The surface covered by this nanobody was a mostly helical stretch near the C-terminus of a Rogerhendrixvirus nuclease, where aliphatic side chains lay among glutamines and glutamates. Every structure and binding effect described here was computed, and none was measured.

Target sequence: MAAPTNEAGLVKQIVVAVKKQYPDSWIMKVHGGPMQVAGIPDLLIVVHGLLIGAEVKHQKPRESEEHARGRATPIQRAQIEKLRKAGATADVVLSAQETLALIEQAIITNQEKRNG

Starting nanobody: EVQLVESGGGLVQPGGSLRLSCAASGVTSSDNAMGWFRQAPGKGREFVATHLIFGTAGRTNYADSVKGRFTISRDNAGNSVYLQMNSLRAEDTAVYYCLFVEFFSGGEPEKDYYWGQGTQVTVSS

The predicted pose of the binder on its target:
């Protein structure tokens, strides 16, 4: 698949990759609206009963990863922290690979809950 | 078959430091996670830290109770993981277990997980 040229294309690639790796996953694309809570991550993903919030940023040509991640707003970063405090996994992601890594982190981090 | 060799545990005073090491052999996938869980007397096993590699993406993650005091790292080959533990407290006393997880499509978590035999860390006056 060709490299995405914008954030919408990247989100589409992420959804495809997550469904391929976790066929039973549940994914919701969050669309901004006037009545919606500000700063909710672009994707909400459930894998193995674990919630993952992915705030997607497209890294532009010649843009550093640090600068691309820095485009996450204070409101978006606050929502990520709220999700983490509630027991979810959440972060800014720049790629499908980063999103898959975030999901695997959630699975590993919660291994003991499955046994408890 | 992946096999893990842990080292670096011991007895240390509060405020001291230890460095745990875990070497993996039999690794066949560059996409994997290595990390540490611990089990204190009378408690369940709890997450400490992970270092995760997926293609060019890498992630570290820490339990809240160890953030700022513990640092996880890997060697350049990616087959050994280290846990630098600073500012140790009595509550850090536990058996520390190395974890290795290979990533692949549709794998069952328990089938993908390899554990070390554990190394004792004791923080006492």
């Amino acid at each position: 698949m060709a490299a995405p040229t914008n954030e919408a294309g990247l989100v589409k690639q992420i959804v495809v990759a997550v469904k391929k790796q976790y066929p039973d996953s549940w994914i919701m694309k969050v669309h901004g609206g006037p009545m919606q809570v500000a700063g909710i991550p672009d994707l909400l993903i459930v894998v193995h009963g674990l919630l993952i919030g992915a705030e997607v940023k497209h890294q532009k040509p010649r843009e550093s990863e640090e600068h691309a991640r820095g485009r996450a707003t204070p409101i978006q970063r606050a929502q990520i922290e709220k999700l983490r405090k509630a027991g979810a996994t959440a972060d800014v992601v720049l790629s499908a690979q980063e999103t898959l890594a975030l999901i695997e982190q959630a699975i590993i981090t919660n291994q003991e809950k499955r046994n408890g | 078959e992946v096999q893990l060799v842990e080292s670096g545990g011991g007895l240390v005073q509060p405020g001291g430091s230890l460095r745990l090491s875990c070497a993996a052999s039999g690794v066949t996938s560059s996409d994997n996670a290595m990390g540490w869980f611990r089990q204190a007397p009378g408690k369940g096993r709890e997450f400490v830290a992970t270092h995760l590699i997926f293609g060019t993406a890498g992630r570290t993650n820490y339990a809240d109770s160890v953030k700022g005091r513990f640092t996880i790292s890997r060697d350049n080959a990616g087959n050994s993981v280290y846990l630098q533990m600073n500012s140790l407290r009595a509550e850090d006393t536990a058996v520390y277990y190395c974890l290795f997880v290979e990533f692949f499509s549709g794998g069952e978590p328990e089938k993908d997980y390899y554990w070390g035999q554990g190394t004792q860390v004791t923080v006492s006056s």

Numbering runs sequentially along each chain, without an antibody scheme. At the start, the binder's CDR2 loop lay along the target helix from Gln97 to Gln105, while CDR3 and framework residues covered its continuation to Gln111. Each mutant was built on, and compared with, the best design so far, called the template. All swaps were in the binder.

The first mutant combined R59P, E110Y and Y113L, and predicted affinity fell sharply. Arg59 in CDR2 had formed a salt bridge with target Asp91, hydrogen-bonded to Gln105 and rested against Ala101 and Leu102. In CDR3, Tyr113 had hydrogen-bonded to target Gln111, whereas Glu110 had no regular partner. Proline lacks arginine's reach and charge, but the mutant could not be placed reliably, and no single swap could be blamed.

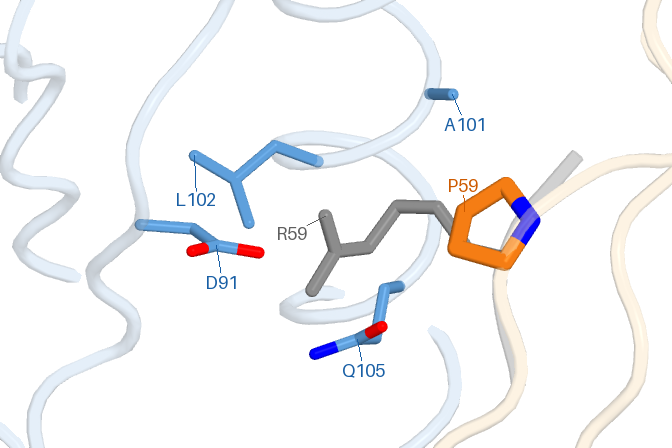
R59P overlaid on the template's pose near target Asp91 and Gln105, with the old side chain gray, the new one orange and target residues blue. Each close-up shows one of several predicted models, with close polar atoms joined by dashes; the discussion ignores those that don't recur across predictions.

With G55F in CDR2, predicted affinity rose. Gly55 had only grazed target Gln97, while the new ring lay against Gln21 and Leu100. The binder shifted, and its Phe37 and Val101 lost contact with target Ile108, but the newly buried surface probably outweighed that cost. This mutant became the template.

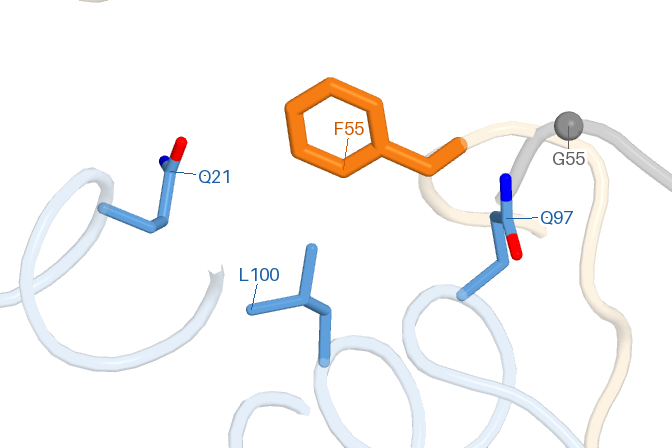
G55F with target Gln21, Gln97 and Leu100.

Y113R in CDR3 sent predicted affinity steeply down. The tyrosine had leaned on target Gln111, and with arginine no dependable binding mode emerged. A flexible, charged chain was apparently a poor substitute for the phenol ring.

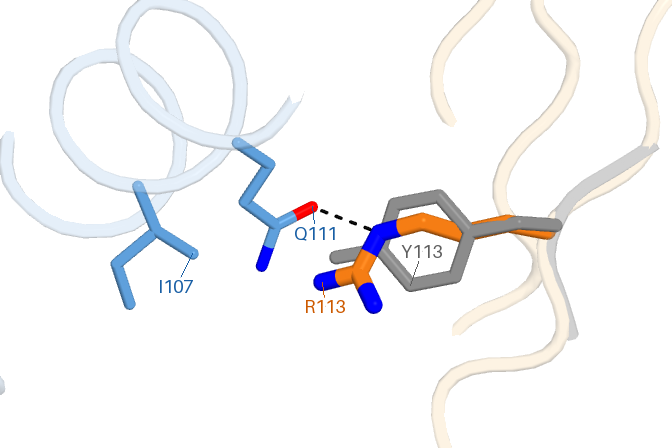
Y113R with target Ile107 and Gln111.

Predicted affinity for K111G, also in CDR3, fell a long way. Lys111 had made a salt bridge with target Glu104, which glycine cannot do. The mutant's position on the target was uncertain, perhaps reflecting both the missing charge and a looser loop.

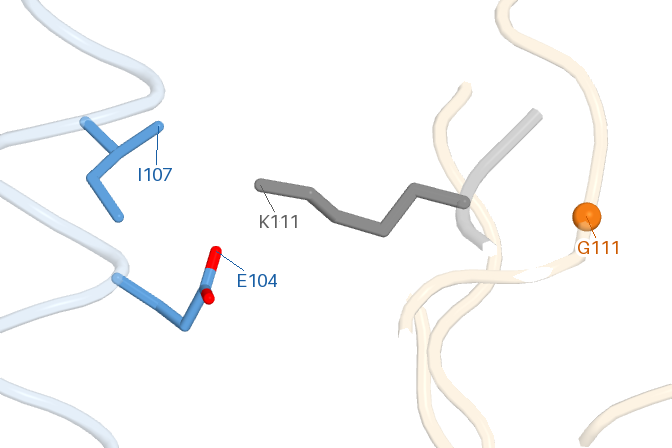
K111G overlaid on the template's pose, with target Glu104 and Ile107.

The CDR2 swaps L52F, F54Y and A57R together caused a large fall in predicted affinity. Leu52 had sat against target Ala101, Glu104 and Gln105, Phe54 against target Gln21, Leu100, Ala101 and Glu104, and Ala57 against target Gln97. Every replacement was bigger, so crowding was plausible, though there was no trustworthy complex in which to check.

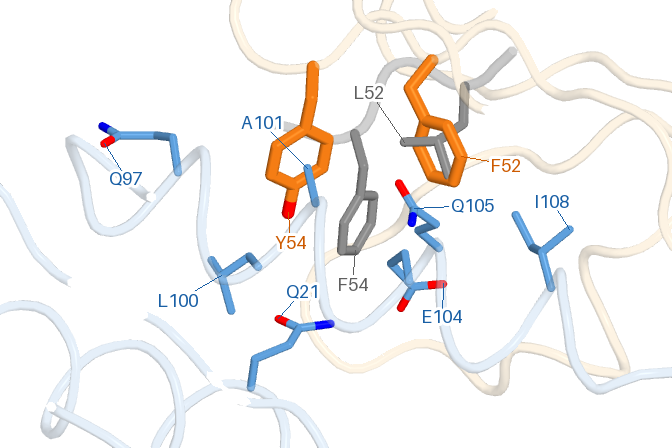
F54Y and L52F with target residues including Leu100, Ala101 and Glu104.

When F55W, R59Y and Y113T were combined, predicted affinity fell heavily. They enlarged the ring beside target Gln21 and Leu100, removed the charge paired with Asp91, and shortened the side chain next to Gln111. The binder found no clear placement, and the effects could not be separated.

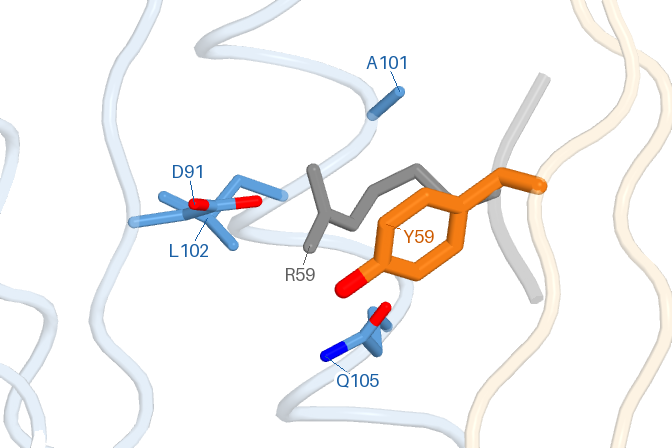
R59Y overlaid on the template's pose, with target Asp91, Ala101, Leu102 and Gln105.

A mutant carrying L52H, R59H and F103M fell far below the template in predicted affinity. Histidine put a polar ring where Leu52 had met the helix and, being short and mostly neutral, was unlikely to preserve Arg59's salt bridge. In CDR3, methionine replaced a ring that had covered target Glu104 and Ile108. Any of these could have mattered, and the new contacts were unresolved.

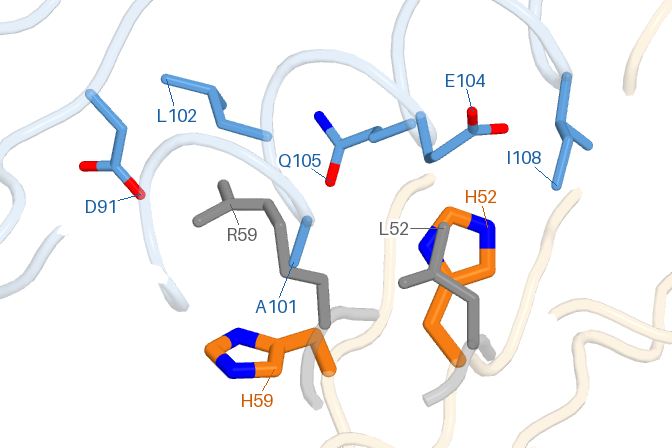
R59H and L52H overlaid on the template's pose, with target residues including Asp91, Glu104 and Gln105.

F54L, F55E and A57L jointly lowered predicted affinity. Leu54 kept target Leu100 and Ala101 but exchanged Gln21 and Glu104 for Gln97, and Leu57 reached target Glu98 as well as Gln97. Glu55 merely brushed target Gln97, giving up the ring's packing. Binder Leu52 also lost target Gln105, and binder Arg59 lost target Leu102, so the losses seemed to exceed the gains.

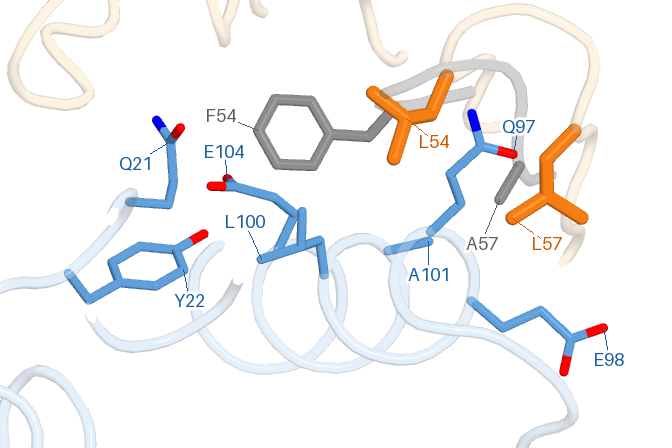
F54L and A57L with target residues including Gln97, Glu98 and Leu100.

After G106V in CDR3, predicted affinity fell sharply. Gly106 had no consistent target contact and the mutant had no reliable pose, so contacts did not explain the result. The loop may have needed a backbone shape that glycine allows and valine resists.

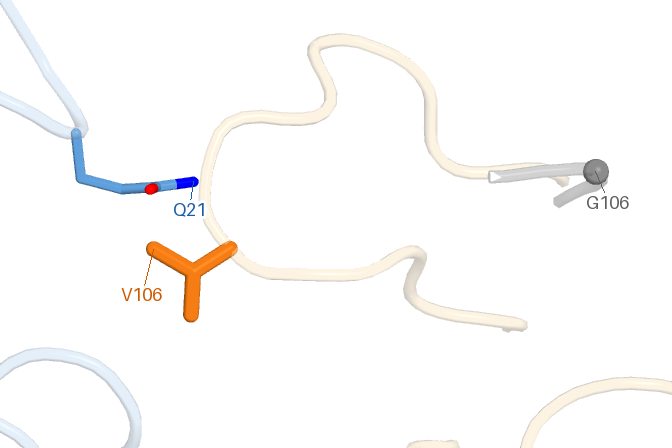
G106V overlaid on the template's pose, with target Gln21.

Next came L52I, F54I and F55G, and predicted affinity rose. Ile52 kept leucine's partners and added target Ile108. Ile54 held target Leu100 and Ala101, trading Gln21 and Glu104 for Gln97. The return to Gly55 gave up the ring's packing, but binder Thr56 regained its starting hydrogen bonds to target Gln97, and binder Phe37 met target Ile108 again. The loop seemingly fitted better as a whole, and all three swaps entered the template.

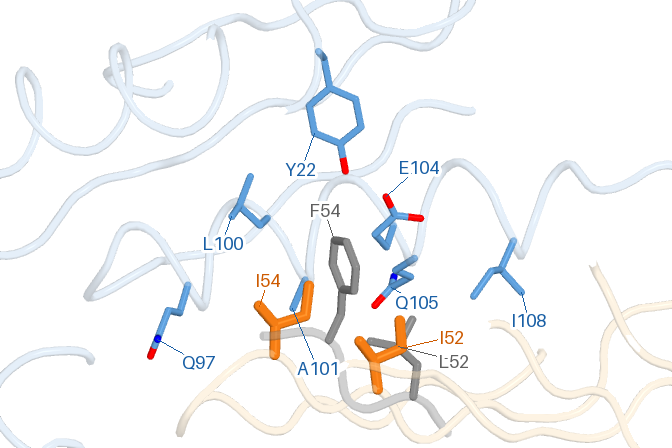
F54I and L52I with target residues including Leu100, Ala101 and Ile108.

T50I in CDR2 raised predicted affinity. Threonine had scarcely reached target Ile108, whereas isoleucine packed against it, a hydrophobic pairing that probably helped. Binder Phe104 also gained a backbone hydrogen bond to target Gln21, although Ile52 lost target Ile108 and Ile54 lost target Gln97. Ile50 was carried forward.

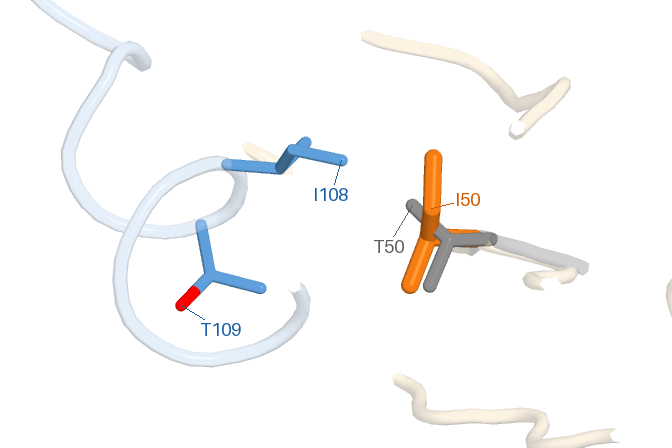
T50I with target Ile108 and Thr109.

The CDR1 swap A33F brought a steep fall in predicted affinity. Ala33 had been just within reach of target Ile108, yet enlarging it gave no convincing complex. There may have been too little room for a ring.

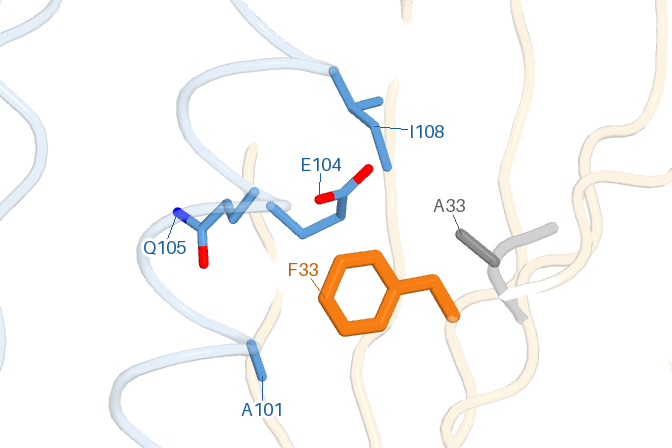
A33F with target Ala101, Glu104, Gln105 and Ile108.

F104S in CDR3 left predicted affinity about level, and the template kept Phe104. That residue had hydrogen-bonded to target Gln21 through its backbone, while serine only skimmed it. Neither the ring nor that bond appeared decisive.

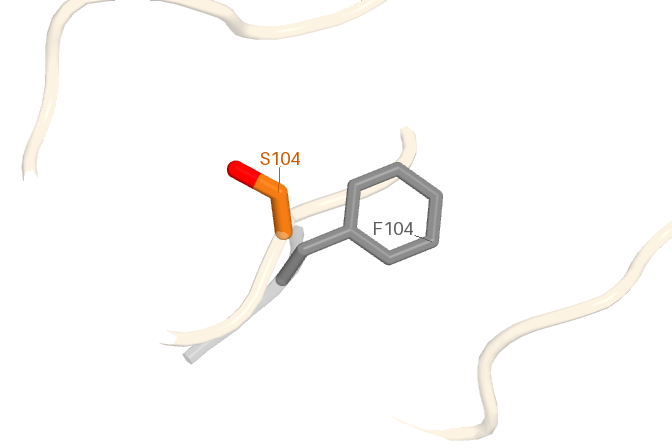
F104S, with no target residue near enough to draw.

With Y113F, predicted affinity fell heavily. The swap removed only a hydroxyl, yet the binder's placement became uncertain. The template showed just packing against target Gln111, which did not explain so large an effect, although the starting design's hydrogen bond suggested a polar role.

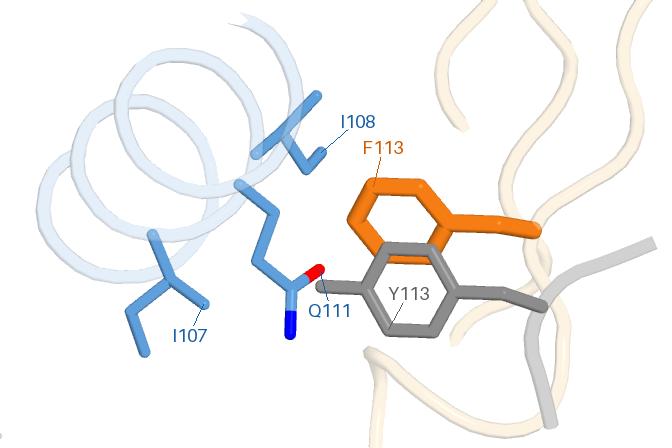
Y113F with target Ile107, Ile108 and Gln111.

Exchanging isomers through I50L greatly lowered predicted affinity. Leu50 touched target Ala101 instead of Ile108, which binder Tyr113 now met. Binder Arg59 no longer packed against target Asp91, and binder Lys111 lost its salt bridge to target Glu104. Since both isomers are hydrophobic, the position of the branch likely mattered.

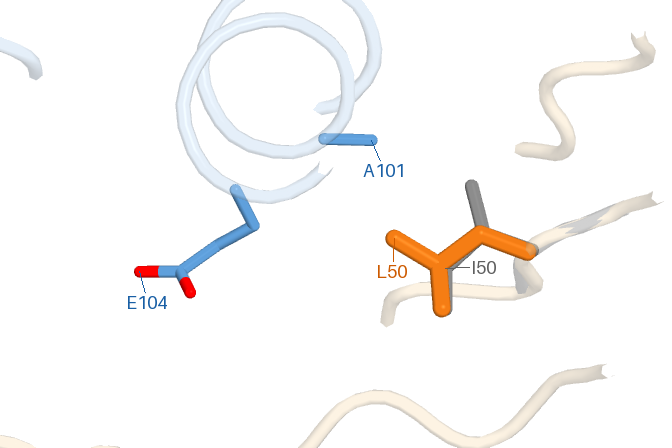
I50L with target Ala101 and Glu104, the template overlaid on the mutant's pose.

Predicted affinity for I54N fell steeply. Isoleucine had covered target Leu100 and Ala101, and the asparagine mutant settled into no clear pose. A polar amide presumably suited that nonpolar patch poorly.

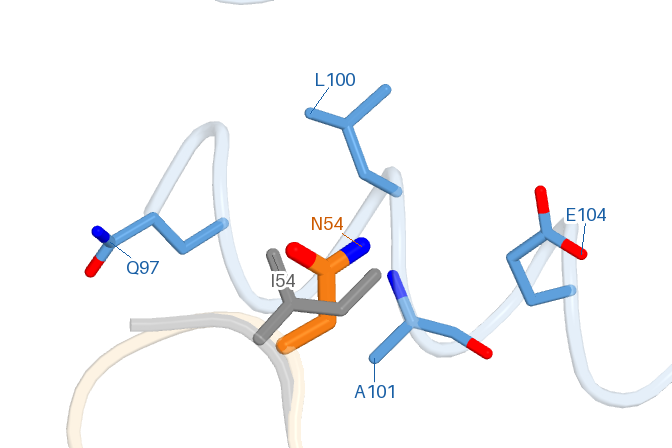
I54N overlaid on the template's pose, with target Gln97, Leu100, Ala101 and Glu104.

The best design differed from the start by T50I, L52I and F54I, with far higher predicted affinity and a confidently modelled interface.

Final nanobody: EVQLVESGGGLVQPGGSLRLSCAASGVTSSDNAMGWFRQAPGKGREFVAIHIIIGTAGRTNYADSVKGRFTISRDNAGNSVYLQMNSLRAEDTAVYYCLFVEFFSGGEPEKDYYWGQGTQVTVSS

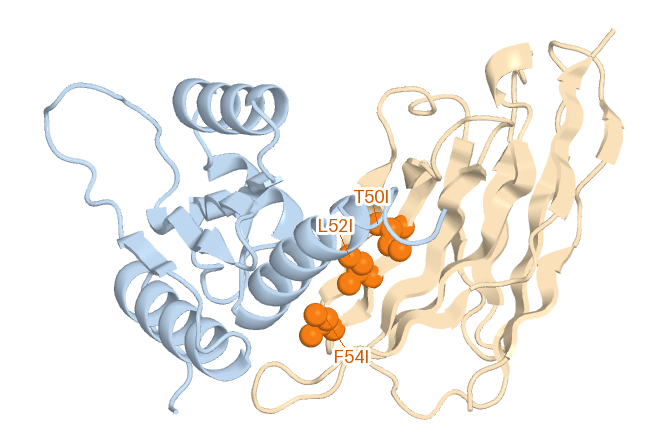
The final complex, with the target pale blue, the binder pale orange and side chains that differ from the start as orange spheres.

Against this target, the predictions favored compact hydrophobic side chains along the helix: isoleucine at binder position 50 for target Ile108, at 52 for target Ala101, Glu104 and Gln105, and at 54 for target Leu100 and Ala101. Binder Val101 and Phe103 added cover over target Ile108, with framework Phe37 and Phe47 toward the helix's end. Around this core, they favored keeping binder Arg59 and Lys111 opposite target Asp91 and Glu104, binder Thr56 bonded to target Gln97, and binder Tyr113, hydroxyl included, beside target Gln111. In the final model, binder Gly107 and Glu108 also formed backbone hydrogen bonds with target Lys20 and Gln21.

In the binder, the predictions tolerated serine at 104 but disfavored a ring at 33, leucine at 50, asparagine at 54, valine at 106 and glycine at 111. Support for Arg59 was less direct, because it was only ever replaced alongside other residues.